Biochemist: The target is an Enterococcus protein annotated as an NTP pyrophosphohydrolase containing a zinc finger, probably nucleic-acid-binding, and the sequence may be one domain of it.

Target: METRDISYTLNGVTIKVRSCGFLINDEMILVHKKKYDDFYALVGGNVKLGESTEEAIHREFGEELNISIEIKQLIWVVENFYTYDSKKVHEFMFVYLIDSNNELPTETFEMNSNIFSWFSKS

Starting nanobody, numbered sequentially along the chain: EVQLVESGGGVVQPGGSLRLSCAASGSISGINMMAWYRQAPGKQRELVALISIRGYAYSADSVKGRFTISRVNAKDTVYLQMNSLRPEDTALYYCYMVEQRGRRLEFYWGQGTLVTVSS

Structural biologist: All structures and binding effects here come from computation rather than measurement.

Biochemist: What does the first round, L50M+Y58K, do to the nanobody?

Structural biologist: It is predicted to bind worse. In CDR2, L50 trades the target's I75 for I24 and L97, while position 58 gives up target Q73 and L97 and only grazes D99. The binder settles differently, and its M33 loses I75 and W76. Either mutation could be responsible, and the starting design remains the template.

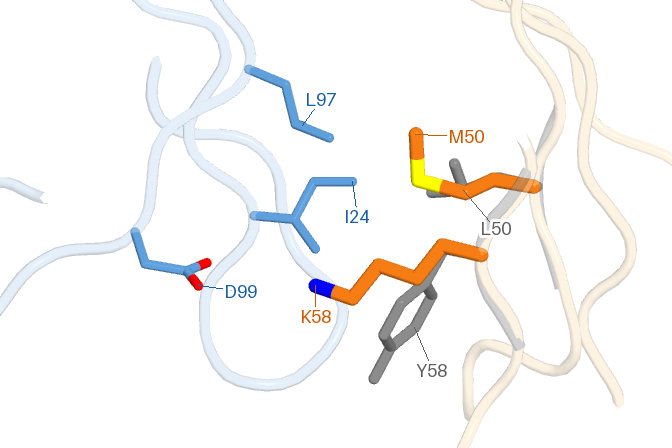
L50M+Y58K near target I24, L97 and D99, with the old binder laid onto the new pose; old side chains are gray, new ones orange and target residues blue. Here and below, any dashes link polar atoms that lie close in one sampled model; the text counts only contacts that most of the models share.

Biochemist: And L50D on its own?

Structural biologist: Predicted binding is much worse, and the binder cannot be placed reliably. Leucine rests against the target's I75, so the likely problem is a charge beside a hydrophobic side chain.

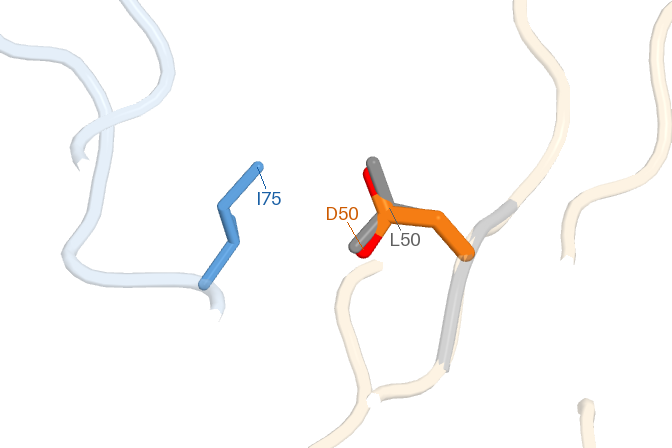
L50D, laid onto the earlier pose, near target I75.

Biochemist: What about L105G in CDR3?

Structural biologist: This is predicted to bind much worse, with no dependable pose. L105 lies against target A41 and L42 and makes a backbone-to-backbone hydrogen bond with Y40. Glycine removes the side chain and probably loosens the loop that presents that bond.

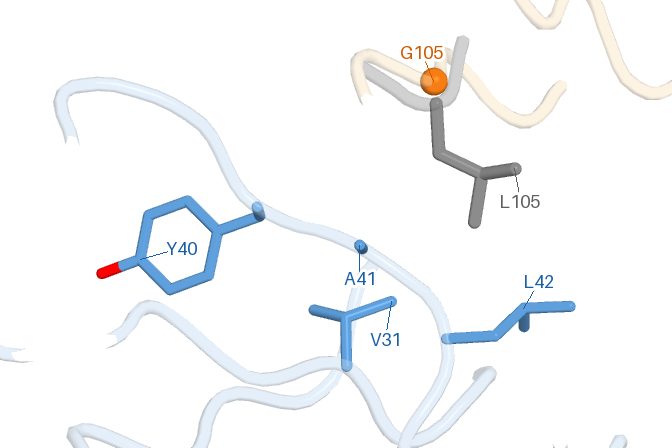
L105G with target V31, Y40, A41 and L42.

Biochemist: How does Q100R fare?

Structural biologist: Much worse, by prediction. Q100 in CDR3 touches the target's M93, and a longer, charged arginine may not fit there. The variant's placement is too uncertain to confirm that.

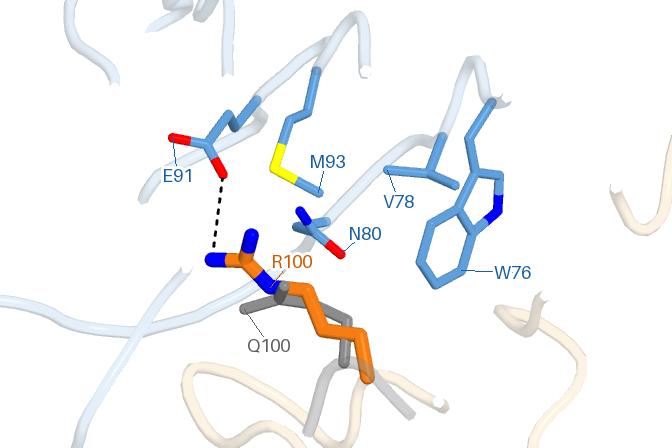
Q100R with target W76, V78, N80, E91 and M93.

Biochemist: Next comes L50H+A57K.

Structural biologist: The pair is predicted to bind much worse, again without a trustworthy pose. In the template, L50 meets target I75 and the backbone of A57 hydrogen-bonds to target Q73. The mutations can't be separated, though every replacement of L50 so far is consistent with a preference for leucine.

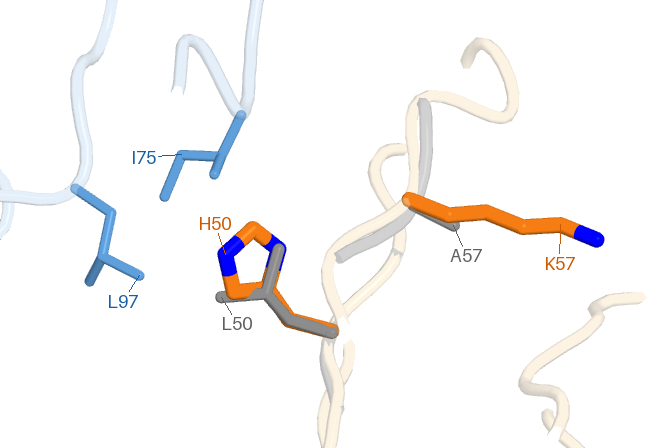
L50H+A57K, laid onto the earlier pose, near target I75 and L97.

Biochemist: What happens with I31L+S52N?

Structural biologist: Predicted binding is about the same. In CDR1, leucine covers target V78 as isoleucine does. In CDR2, N52 keeps target W76 and adds a hydrogen bond to the I75 backbone. That gain may be offset elsewhere, as binder Y56 loses V77 and binder V98 loses W76. The template stays.

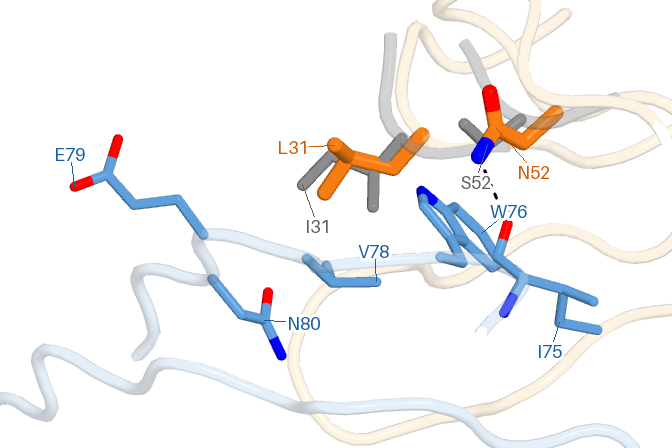
I31L+S52N with target I75, W76, V78, E79 and N80.

Biochemist: And R104A?

Structural biologist: It makes no real difference to predicted binding and is not kept. Alanine at this CDR3 position still touches the target's F39, which suggests that this contact doesn't need a long side chain.

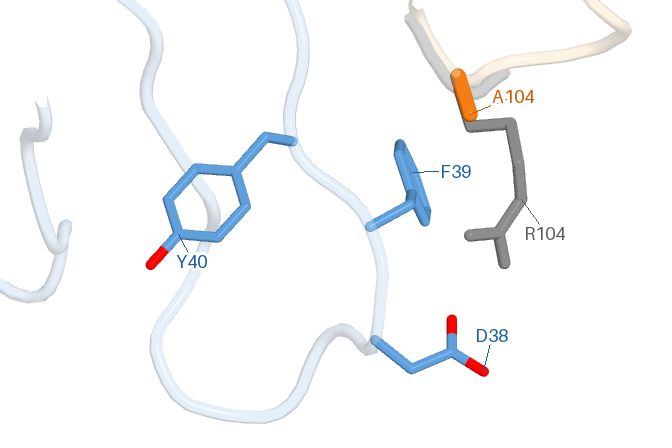
R104A with target D38, F39 and Y40.

Biochemist: What does M33L do?

Structural biologist: It is predicted to bind better and becomes the template. This CDR1 residue keeps target I75 and W76 but loses F22, so the contacts alone don't explain the gain. Perhaps the less flexible leucine fits this hydrophobic patch at a lower cost in mobility.

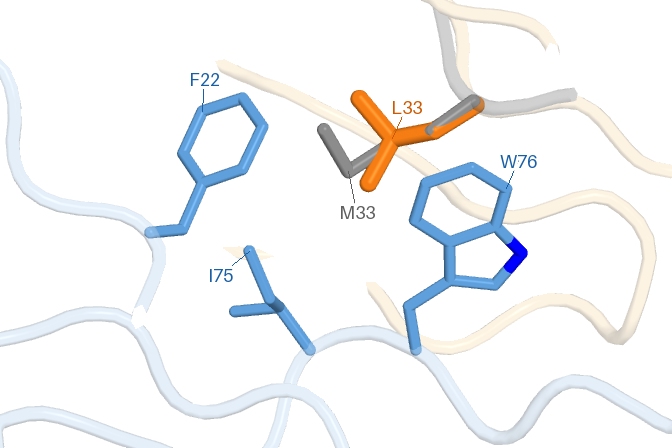
M33L with target F22, I75 and W76.

Biochemist: Then Y56F, in CDR2?

Structural biologist: Predicted binding is essentially unchanged, so the template keeps tyrosine. The ring stays on target I75 and V77 and also reaches L74, while binder F107 loses target K121. The hydroxyl seems dispensable.

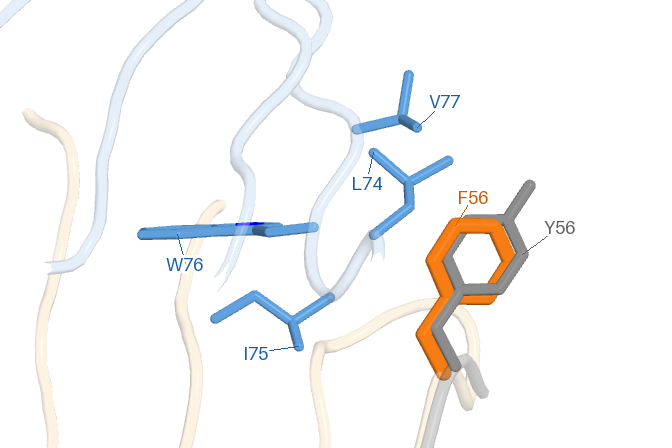
Y56F with target L74, I75, W76 and V77.

Biochemist: How about G102Y+L105M in CDR3?

Structural biologist: Together they are predicted to bind much worse. Y102 retains the backbone hydrogen bond to target N80 and adds contact with Y82. M105 keeps target L42, swaps A41 for M93 and bonds to the Y40 backbone. However, binder Q100 loses W76 and M93. The loop may be pushed out of its fit, by either mutation or both.

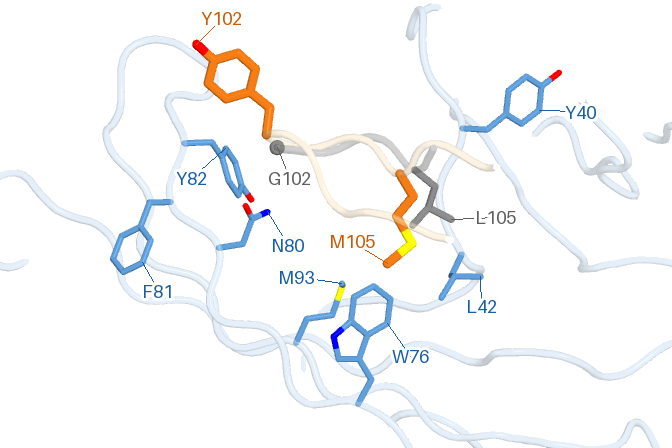
G102Y+L105M with target Y40, L42, W76, N80, F81, Y82 and M93.

Biochemist: What is the result for N32E?

Structural biologist: A large drop in predicted binding. N32 in CDR1 only brushes the target's W76, whereas glutamate presses against W76 and V78. Binder I31 loses V78, and V98 and Q100 lose W76. The longer, charged side chain seems to displace useful neighbours from a hydrophobic surface.

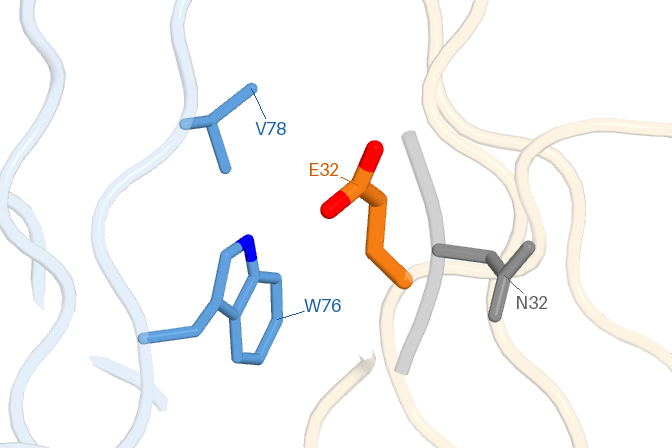
N32E with target W76 and V78.

Biochemist: And L33F?

Structural biologist: The variant is predicted to bind much worse. Phenylalanine still touches target I75 and W76, but binder L50 loses I75, and V98 and Q100 lose W76. Since methionine and leucine both do better, the ring is probably too bulky for this spot.

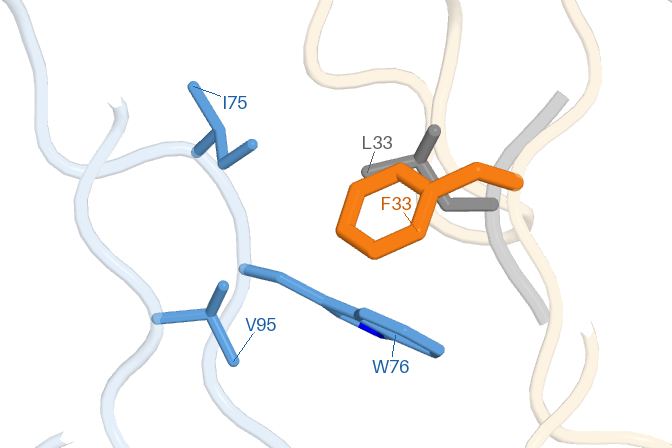
L33F with target I75, W76 and V95.

Biochemist: What about F107E in CDR3?

Structural biologist: This one is predicted to bind better and is carried forward. Phenylalanine contacts target I29, F119 and K121. Glutamate keeps only F119 of those, but hydrogen-bonds to the S120 backbone. Framework Y37 also bonds to S120, and binder L33 regains target F22, though binder R45 loses its salt bridge to E27. This edge of the site appears to reward polar contacts.

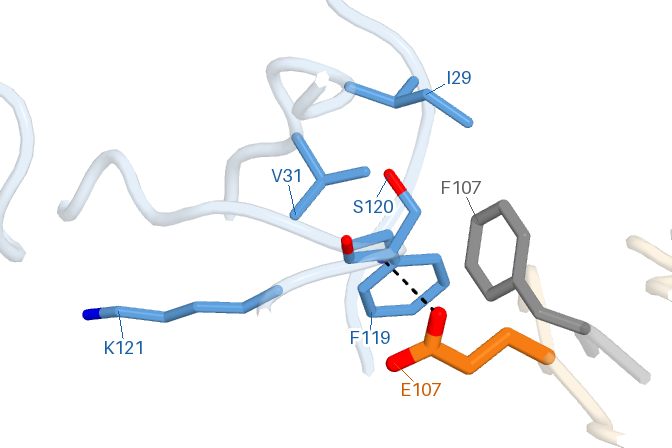
F107E with target I29, V31, F119, S120 and K121.

Biochemist: How does Y96W compare?

Structural biologist: It comes out about level in predicted binding and is not adopted. At the base of CDR3, tryptophan keeps target I29 and S120 and adds F22, but lacks tyrosine's hydrogen bond to the S120 backbone. The two effects may cancel.

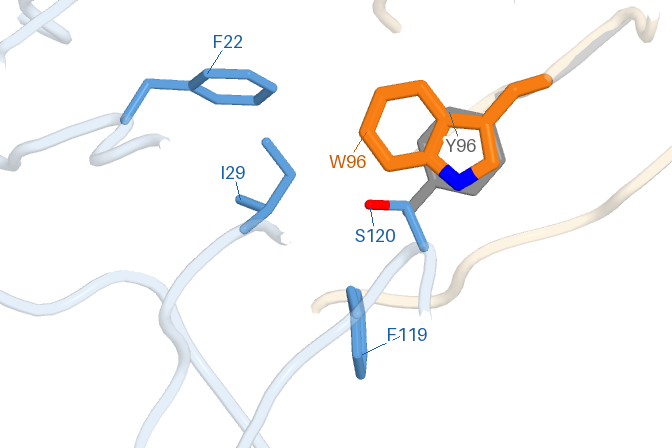
Y96W with target F22, I29, F119 and S120.

Biochemist: And E107P?

Structural biologist: Proline is predicted to bind worse. It still touches target F119, but the hydrogen bond to the S120 backbone disappears, as do binder Y37's contacts with S120 and L33's with F22. Neither phenylalanine nor proline offers that bond, which supports the idea that it helps glutamate.

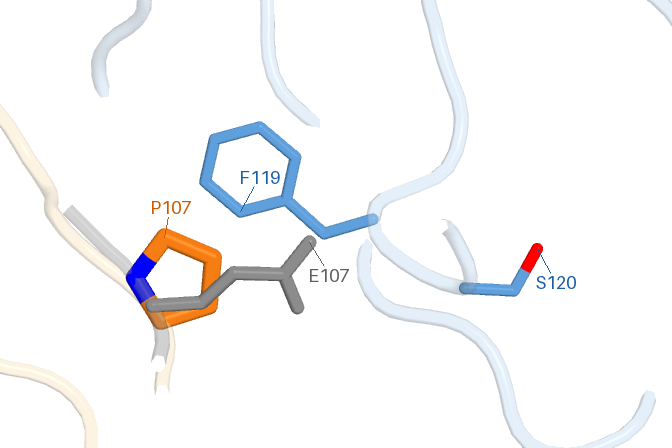
E107P with target F119 and S120.

Biochemist: What does R104F give?

Structural biologist: Worse predicted binding. In this template, R104 forms a salt bridge and a hydrogen bond with target D38. Phenylalanine keeps only F39, the binder moves, and framework Q44 and E46 lose target D26 and E27. Alanine is tolerated in an earlier template without that salt bridge, so the ring's bulk may matter as much as the lost charge.

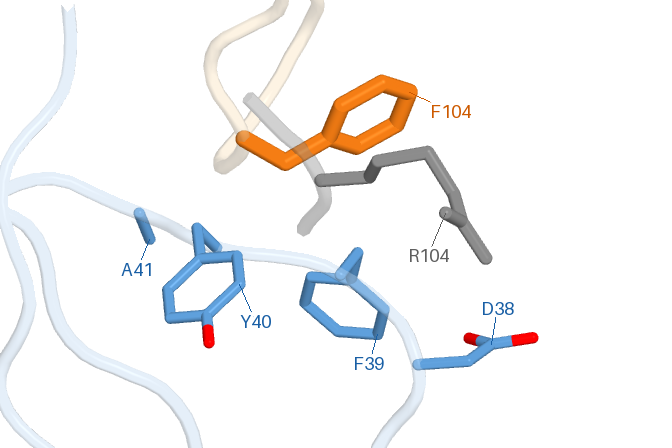
R104F with target D38, F39, Y40 and A41.

Biochemist: What about R54S+Y56F in CDR2?

Structural biologist: The combination is predicted to bind better and becomes the template. R54 hardly reaches target V77, whereas serine hydrogen-bonds to its backbone. F56 keeps target L74 and I75 but loses V77, and binder Y58 loses a hydrogen bond to K72. Y56F alone is neutral in an earlier template, which points toward the serine, but R54S is never tested by itself.

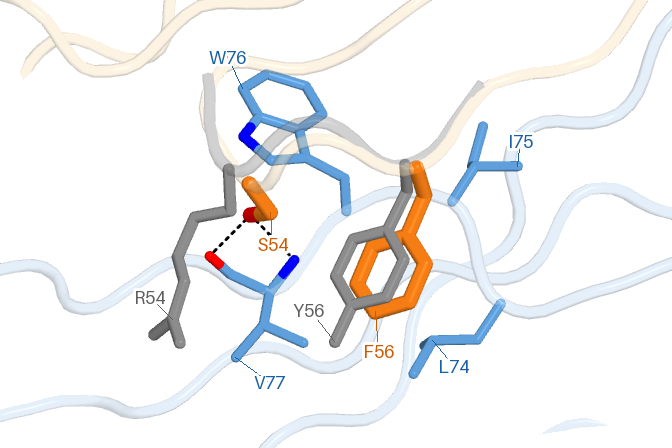
R54S+Y56F with target L74, I75, W76 and V77.

Biochemist: And N32F?

Structural biologist: It is predicted to bind much worse. Where asparagine skims target W76, the ring meets L42, W76 and V95. Yet binder I31 loses V78, as it does with N32E, and framework contacts with target D26 and E27 are lost. Both larger residues seem to disturb the surrounding fit, whether charged or hydrophobic.

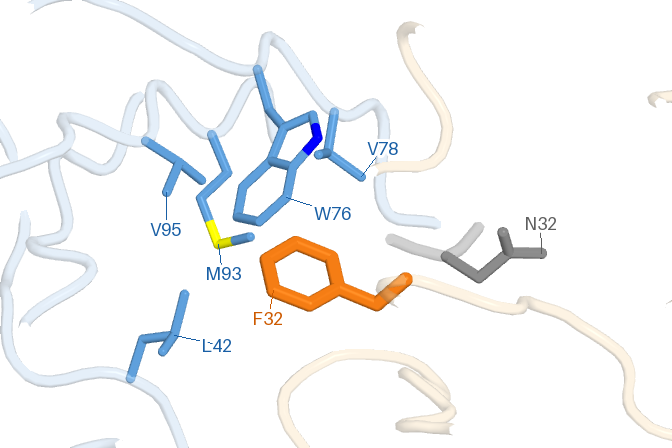
N32F with target L42, W76, V78, M93 and V95.

Biochemist: Which design is best overall?

Structural biologist: The one carrying M33L+R54S+Y56F+F107E. It is predicted to bind much better than the starting nanobody, and its interface is modelled with confidence.

Its sequence: EVQLVESGGGVVQPGGSLRLSCAASGSISGINLMAWYRQAPGKQRELVALISISGFAYSADSVKGRFTISRVNAKDTVYLQMNSLRPEDTALYYCYMVEQRGRRLEEYWGQGTLVTVSS

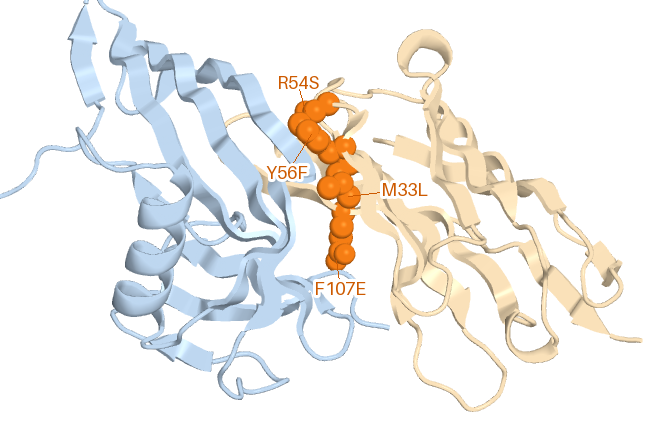
The whole final complex, with the target pale blue, the binder pale orange and side chains that differ from the start as orange spheres.

Biochemist: So what does this target want from a binder?

Structural biologist: The predictions favor a close hydrophobic fit around target F22, I75, W76 and V78. Binder I31, L33, L50 and V98 supply it, with leucine the best residue tried at 33 and 50, and Q100 sits against W76 and M93. An aromatic ring at binder 56 covers L74 and I75, and Y58 lies along K72, Q73 and L97. In CDR3, the predictions favor keeping G102, which bonds to target N80, and L105, which joins the Y40 backbone and contacts L42, W76 and F119.

Around that core, they favor hydrogen bonds to the target's backbone: from serines at binder 52 and 54 to I75 and V77, and from Y96 and E107 to S120. Binder R104 pairs with target D38, though alanine is tolerated there earlier on.

They disfavor larger residues at binder 32, phenylalanine at 33 or 104, aspartate at 50, arginine at 100, glycine at 105 and proline at 107. Above all, a side chain that gains contacts tends to lower predicted binding when it costs its neighbours their hold on target I75, W76 or V78.